# Reading substitutions in a minibinder against a Tepidiforma nucleotidyltransferase

The target was a nucleotidyltransferase family protein from Tepidiforma. Its site combined charged helical surfaces with loops offering hydrophobic side chains and exposed backbone. All structures and binding outcomes here were computed, and none was measured.

Target sequence: MDPRTRAIADWVVARLGGDPRIRRIILFGSRARGDARERSDVDLAIEAPGADPVAWDDILAALDEAPTLLQLDVVRLEDAPEALRAAIEREGIELHHAVAA

Starting binder, 93 residues: HLSPEERKERVKQLRRRVLKFIKTEFREVIEYSRKNAPDGFTSEDDDKLDSLFAGLVALAFKVEDGDFSGVLEKAREDLAKFLKDMELEEYLQ

Predicted starting complex, target first:
Amino acid sequence: MDPRTRAIADWVVARLGGDPRIRRIILFGSRARGDARERSDVDLAIEAPGADPVAWDDILAALDEAPTLLQLDVVRLEDAPEALRAAIEREGIELHHAVAA
Amino acid sequence: HLSPEERKERVKQLRRRVLKFIKTEFREVIEYSRKNAPDGFTSEDDDKLDSLFAGLVALAFKVEDGDFSGVLEKAREDLAKFLKDMELEEYLQ
Repeated sequence: MDPRTRAIADWVVARLGGDPRIRRIILFGSRARGDARERSDVDLAIEAPGADPVAWDDILAALDEAPTLLQLDVVRLEDAPEALRAAIEREGIELHHAVAA
Repeated sequence: HLSPEERKERVKQLRRRVLKFIKTEFREVIEYSRKNAPDGFTSEDDDKLDSLFAGLVALAFKVEDGDFSGVLEKAREDLAKFLKDMELEEYLQ
């Protein structure tokens, strides 16, 4: 994981890791595989089983605070098509995992 | 007639809107500079803008009274200086 991606990942975990609605945060796509270009998007999967639509929108809005000009592309893991979900589980880097409350 | 909690929530929402606006402006300057900079746009130029934006995020989080005019002014100054250094002052029209 390159330093720029690591800094963004650390920020995301610090910002969202205390949110009880979030179970997992997973980096996927080219930055997880290690084949990202300099301006590649940051692909994030978030598992949030307890979030209603308002809570989900607030989670997304919090990411507007990210101290980067790179685009953060977020997939809700619960809504991902099965093929994408399988790729995330196979190739993703788990950034955050909540212990069951 | 906002309670203290309601005032803090309003400041939080304004901060998010201001940062989103600034992020959009910075991204537009990146796209313009990549297309038009006479000497090109390098990874160092990209890193510079990313660092300037990170500084504006930090500044925005110091604002507690909802007055983000200082953050917006600094963003404008940072972009103007960057564009001048890139020989792209015409963007500032």

Binder helices 1 and 2 lay against the target stretch from Ala61 to Gln71, flanked by target Arg4, Arg15, Glu38 and Arg39. Each variant was made from, and compared with, the best design so far, called the baseline. Substitutions always refer to the binder.

## 1. L49S+F61D

In binder helix 2, Leu49 grazed target Leu69, and Phe61 rested against target Glu65. Consider L49S+F61D, which greatly worsened predicted binding.

Ser49 still grazed Leu69, but Asp61 made no stable contact. Replacing an aromatic ring with a carboxylate near the acidic Glu65 was a likely cost, although the substitutions were not tested separately.

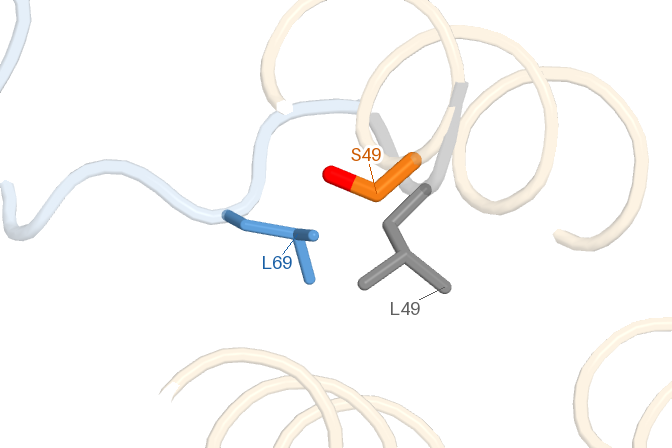
L49S beside target Leu69, with the old side chain gray, the new one orange and the target residue blue. These views use one predicted model apiece and draw its polar contacts as dashes; the discussion ignores those that don't recur across predictions.

## 2. S43D+F61L

Binder Ser43, in helix 2, lightly touched target Glu38, while Phe61 met target Glu65. When S43D+F61L was made, predicted binding went down.

Asp43 pressed a negative charge against Glu38, and Leu61 lost the Glu65 contact. Either could have hurt, and hydrophobicity alone seemed insufficient to preserve the ring's packing.

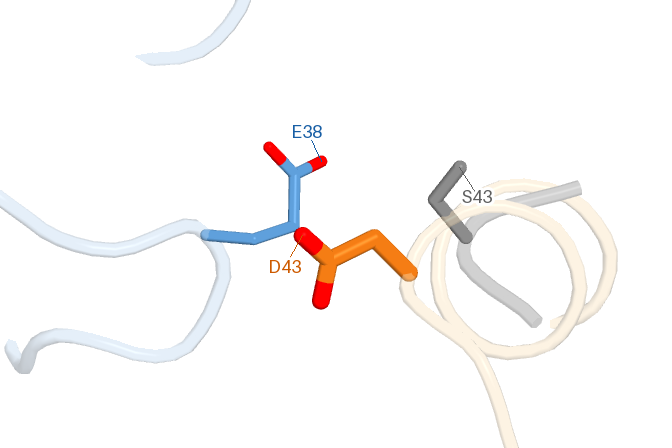
S43D beside target Glu38.

## 3. K20Y+V57N

Binder Lys20 in helix 1 brushed target Asp64, and Val57 in helix 2 sat against target Pro67. The computed verdict on K20Y+V57N was an impaired binder.

Tyr20 found no lasting partner. Asn57 kept the Pro67 contact and hydrogen-bonded to the backbone of target Glu65. That bond perhaps failed to repay the burial of an amide or the loss of a positive charge near Asp64.

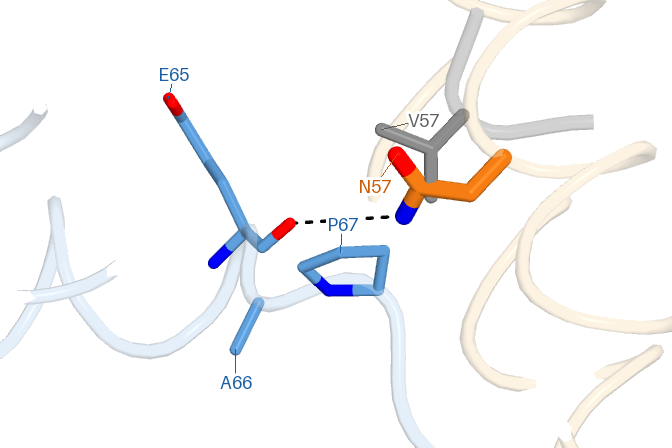
V57N with target Glu65, Ala66 and Pro67.

## 4. L19I

Binder Leu19, in helix 1, only skimmed target Asp64 and Glu65. Against the baseline, L19I was predicted to give a better binder.

Ile19 packed against Glu65, and binder Ala54 gained contact with target Pro67, although binder Ile30 loosened from target Leu69. The differently branched side chain probably fitted this surface better. L19I was carried forward.

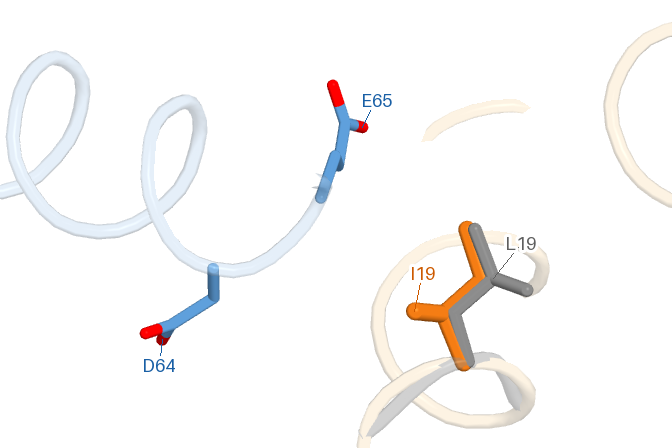
L19I with target Asp64 and Glu65.

## 5. D50P

Binder Asp50, in helix 2, formed a salt bridge with target Arg4 and hydrogen bonds to target Thr68 and the Leu69 backbone. The outcome of D50P was a large loss of predicted binding.

The variant could not be placed reliably on the target. Proline lacks both the carboxylate and a backbone amide hydrogen, so it plausibly removed a polar anchor and disturbed the helix.

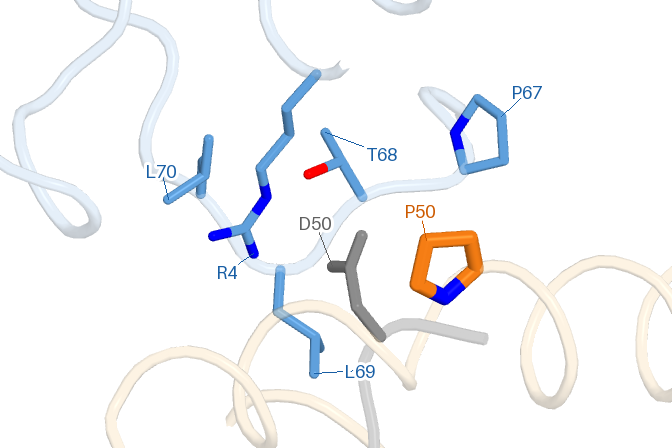
D50P, laid onto the earlier design's pose, with target Arg4, Thr68 and Leu69.

## 6. D47E+D50N

Binder Asp47 lay near the like charge of target Glu38, one helical turn from Asp50 and its polar bonds. With D47E+D50N, predicted affinity stayed about level with the baseline, which was kept.

Glu47 had no stable contact, while Asn50 hydrogen-bonded to target Arg4 and the Leu69 backbone. Elsewhere, binder Glu31 gained a salt bridge with target Arg39. Hydrogen bonding may have mattered more than charge at position 50, though other changes could have compensated.

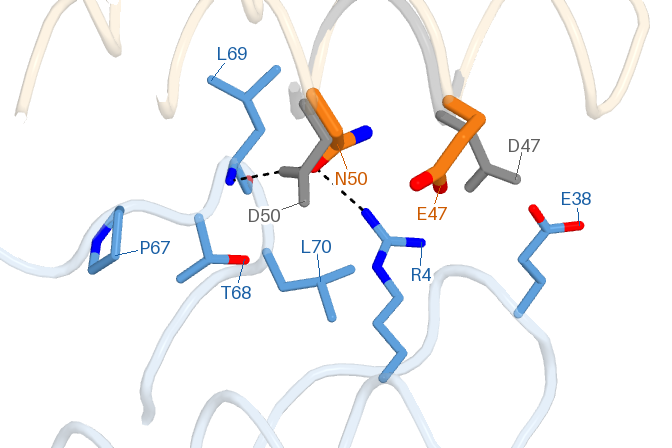
D47E+D50N with target Arg4, Glu38, Thr68 and Leu69.

## 7. R16E+F26I

In binder helix 1, Arg16 formed salt bridges with target Asp58 and Glu65 and packed against target Ala61, while Phe26 met target Leu69. Consider R16E+F26I, which sharply weakened modelled binding.

Ile26 still reached Leu69, but Glu16 lost the salt bridges and faced Glu65 with a like charge. Binder Asp46 also lost its salt bridges. Charge reversal against an acidic patch was the likelier cause.

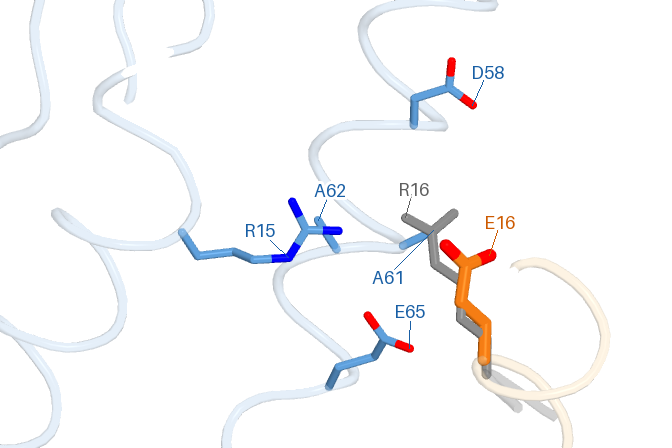
R16E with target Arg15, Asp58, Ala61 and Glu65.

## 8. R34I+L72F

Binder Arg34 in helix 1 lay against target Arg39, whereas Leu72 in helix 3 had no stable target contact. When R34I+L72F was made, predicted binding went up.

Ile34 only grazed Arg39, and removing the positive charge probably relieved repulsion. Phe72 formed no lasting contact either, so the interface did not explain any contribution from it. Both substitutions joined the baseline.

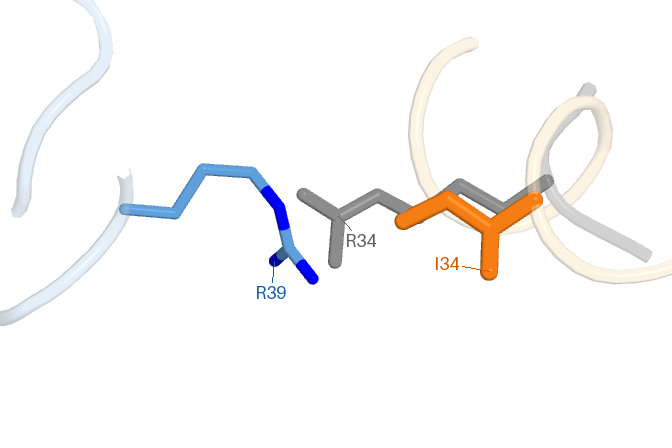
R34I beside target Arg39.

## 9. R16K+E31Q

Binder Arg16 still bridged target Asp58 and Glu65, while Glu31, further along helix 1, had no regular partner. The computed verdict on R16K+E31Q was a severely impaired binder.

Lys16 touched Glu65 but lost the salt bridges and the packing against target Ala61, and Gln31 merely brushed target Arg39. Lysine kept the charge but apparently could not match arginine's reach and broad guanidinium group.

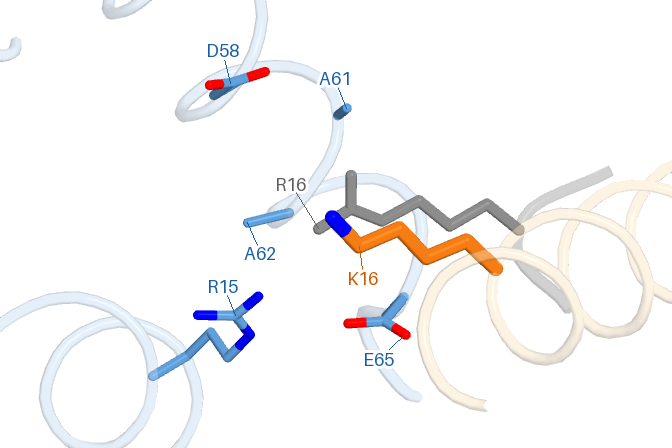
R16K with target Asp58, Ala61 and Glu65.

## 10. F26R+R27W

In binder helix 1, Phe26 leaned on target Leu69, and Arg27 hydrogen-bonded to target Gln71 and the backbone of Leu69 and Leu70. Against the baseline, F26R+R27W was predicted to give a far poorer binder.

No reliable bound arrangement emerged. Putting a charge against leucine while replacing a versatile hydrogen-bond donor with a bulky ring probably spoiled the fit to this loop.

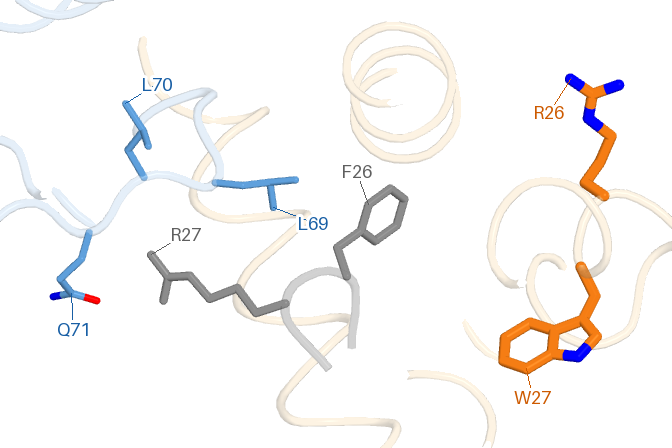
F26R+R27W, laid onto the earlier design's pose, with target Leu69, Leu70 and Gln71.

## 11. R16K+I30V

Binder Arg16 paired with the target's acidic helix, and Ile30, also in helix 1, skimmed target Leu69. The outcome of R16K+I30V was a loss of predicted binding.

Lys16 again met target Glu65 without a salt bridge, and Val30 lightly touched target Arg39 and Leu69. Since position 30 was marginal both before and after, losing arginine seemed the better explanation.

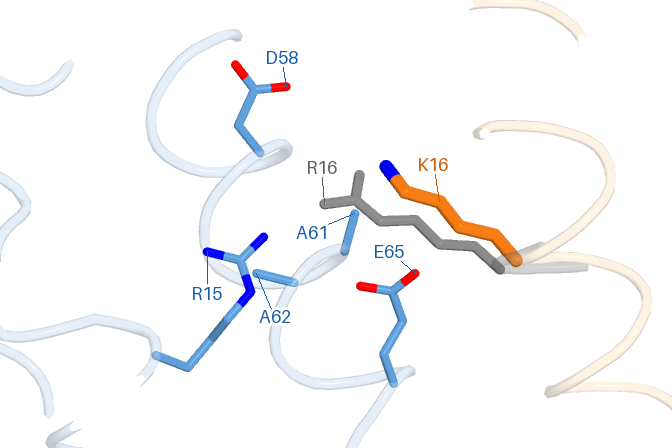
R16K with target Arg15, Asp58 and Glu65.

## 12. R16K+F61A

Binder Arg16 and Phe61 converged on target Glu65 from different helices. With R16K+F61A, predicted affinity fell far below the baseline.

This time Lys16 kept a salt bridge with Glu65, though it missed target Asp58 and Ala61. The binder's new alanine made no stable contact. Together, the substitutions probably stripped away more than that ion pair could offset.

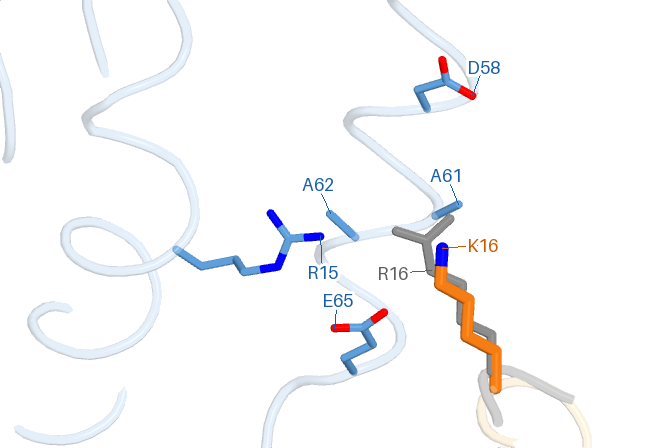
R16K with target Asp58, Ala61, Ala62 and Glu65.

## 13. S43E

Binder Ser43 made only glancing contact with target Glu38. Consider S43E, which left predicted binding about the same and was not carried forward.

Glu43 packed against Glu38 despite their like charges, so added contact may have balanced repulsion. This tolerance of an acid suggested, without proving, that F61L had been the costlier part of variant 2.

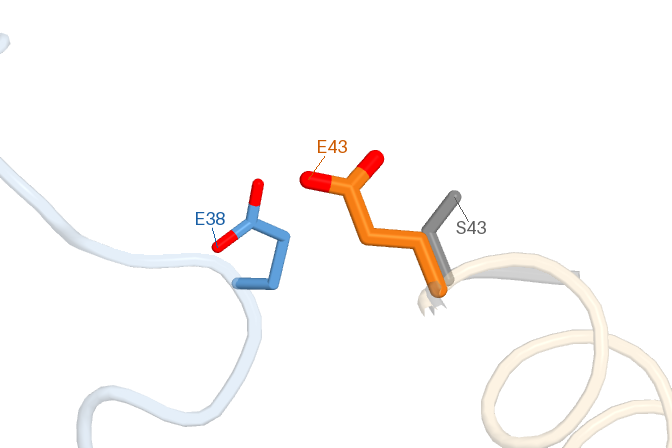
S43E beside target Glu38.

## 14. R16K+F26Y

Binder Arg16 engaged target Asp58, Ala61 and Glu65, while Phe26 rested on target Leu69. When R16K+F26Y was made, modelled binding went down.

Tyr26 preserved the Leu69 contact, but Lys16 retained only packing against Glu65. Every variant containing R16K had fared worse, which implicated the lysine, although it had never been tested alone.

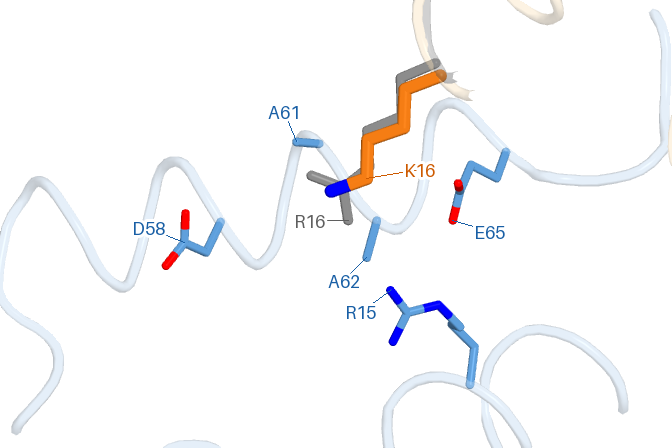
R16K with target Arg15, Asp58, Ala61 and Glu65.

## 15. K23R+D50E

Binder Lys23 in helix 1 hydrogen-bonded to the backbone of target Asp64, and Asp50 held target Arg4, Thr68 and the Leu69 backbone. The computed verdict on K23R+D50E was an improved binder.

Arg23 bonded to the target backbone at Asp64, Ala66 and Thr68 and lay against Leu69. Glu50 kept the aspartate's interactions and added packing against Thr68. Arginine's ability to span neighbouring carbonyls probably helped, though the longer acid may have contributed too. Both entered the baseline.

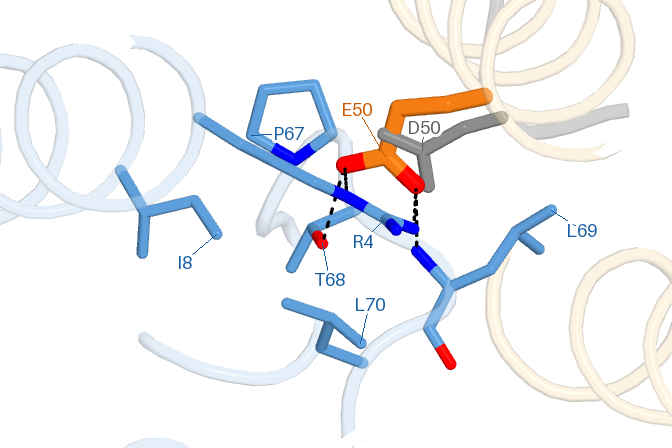
D50E with target Arg4, Thr68 and Leu69.

## 16. R27L+E50W

Binder Arg27 and Glu50 both hydrogen-bonded to the target loop around Leu69, and Glu50 also paired with target Arg4. Against the baseline, R27L+E50W was predicted to give a much poorer binder.

Leu27 met Leu69, and Trp50 spread across target Arg4, Ile8, Thr68, Leu69 and Leu70, but the polar bonds at both positions vanished. Broader hydrophobic contact apparently could not replace them.

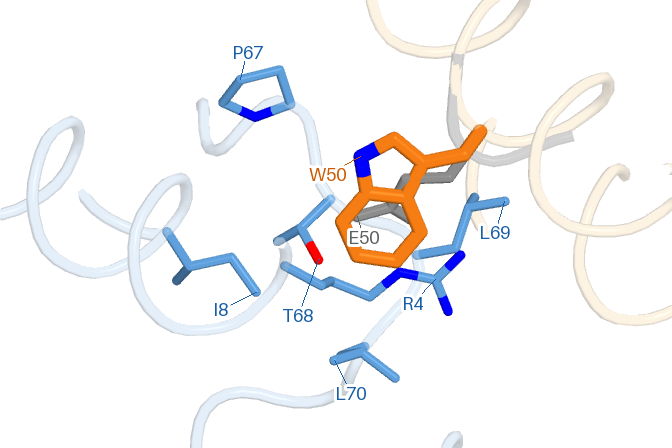
E50W with target Arg4, Ile8, Thr68, Leu69 and Leu70.

## 17. R16E+R27Y

Binder Arg16 now bonded to the backbone of target Ala61 and paired with Glu65, while Arg27 held the target loop from Leu69 to Gln71. The outcome of R16E+R27Y was a large loss of predicted binding.

Glu16 again set a negative charge against Glu65. Tyr27 packed against Leu69 and bonded to its backbone, but the bonds to Leu70 and Gln71 were gone. Repulsion and a weaker hold on the loop probably both contributed.

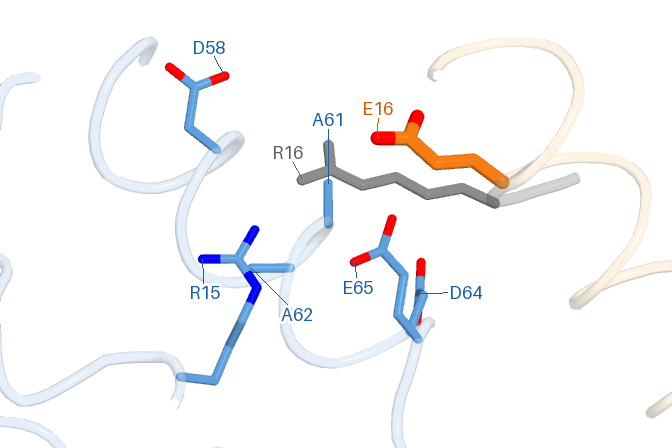
R16E with target Ala61, Asp64 and Glu65.

## 18. L49I+V57T

In binder helix 2, Leu49 grazed target Leu69 and Val57 sat against target Pro67. With L49I+V57T, predicted affinity was roughly retained, and the baseline stayed in place.

Ile49 packed against Leu69, and Thr57, similar in shape to valine, kept the Pro67 contact. The salt bridge with target Arg4 passed from binder Glu50 to Asp47, so gains and losses may have cancelled.

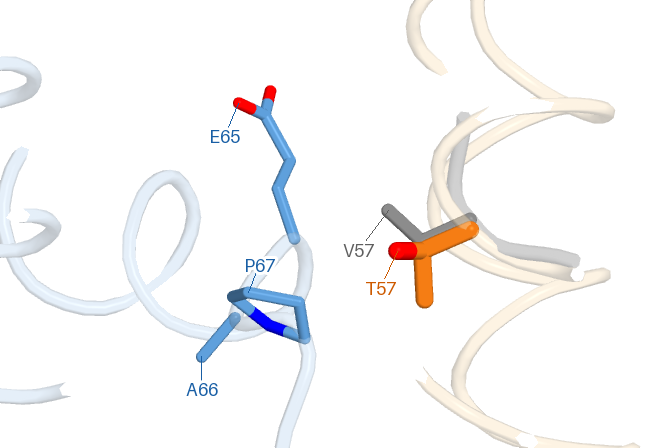
V57T with target Glu65, Ala66 and Pro67.

## The best design

Variant 15 was the best overall, carrying L19I+K23R+R34I+D50E+L72F. It was predicted to bind far better than the starting design, with a confidently modelled interface.

Final sequence: HLSPEERKERVKQLRRRVIKFIRTEFREVIEYSIKNAPDGFTSEDDDKLESLFAGLVALAFKVEDGDFSGVFEKAREDLAKFLKDMELEEYLQ

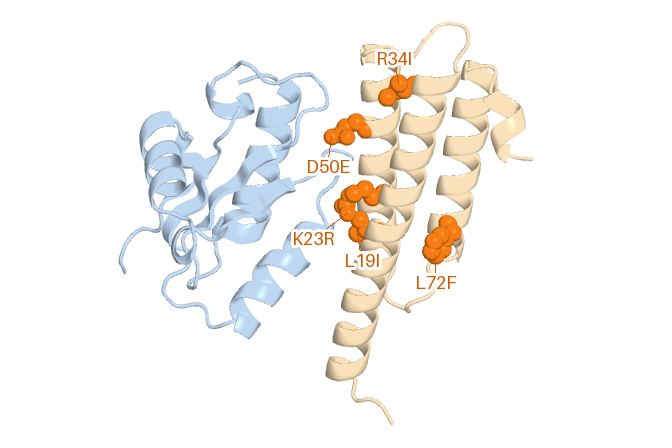
The whole final complex, with the target pale blue, the binder pale orange and the side chains that differ from the start as orange spheres.

## What this target wants from a binder

The predictions favored hydrogen bonds to the target's exposed backbone between Asp64 and Leu70. Arginines at binder positions 23 and 27 supplied them, together with glutamate at 50, which also paired with target Arg4. Aspartate and, in a paired substitution, asparagine were workable at 50. Proline there was predicted to be very costly, as were variants that replaced Arg27 with leucine or an aromatic residue.

Against the target's acidic helix, the predictions favored binder Arg16, Ile19 and Phe61 around target Glu65, with binder Lys20 pairing with target Asp64. Variants with lysine or glutamate at 16, or a smaller residue at 61, all fared worse, though each carried another substitution.

Binder Phe26, Phe53 and Val57 covered the hydrophobic patch at target Pro67 and Leu69, with Phe53 never varied. Near target Arg39, an uncharged residue at binder position 34 appeared preferable. Overall, the predictions favored refining side-chain shape and reach while preserving polar anchors, and disfavored trading those anchors for hydrophobic bulk.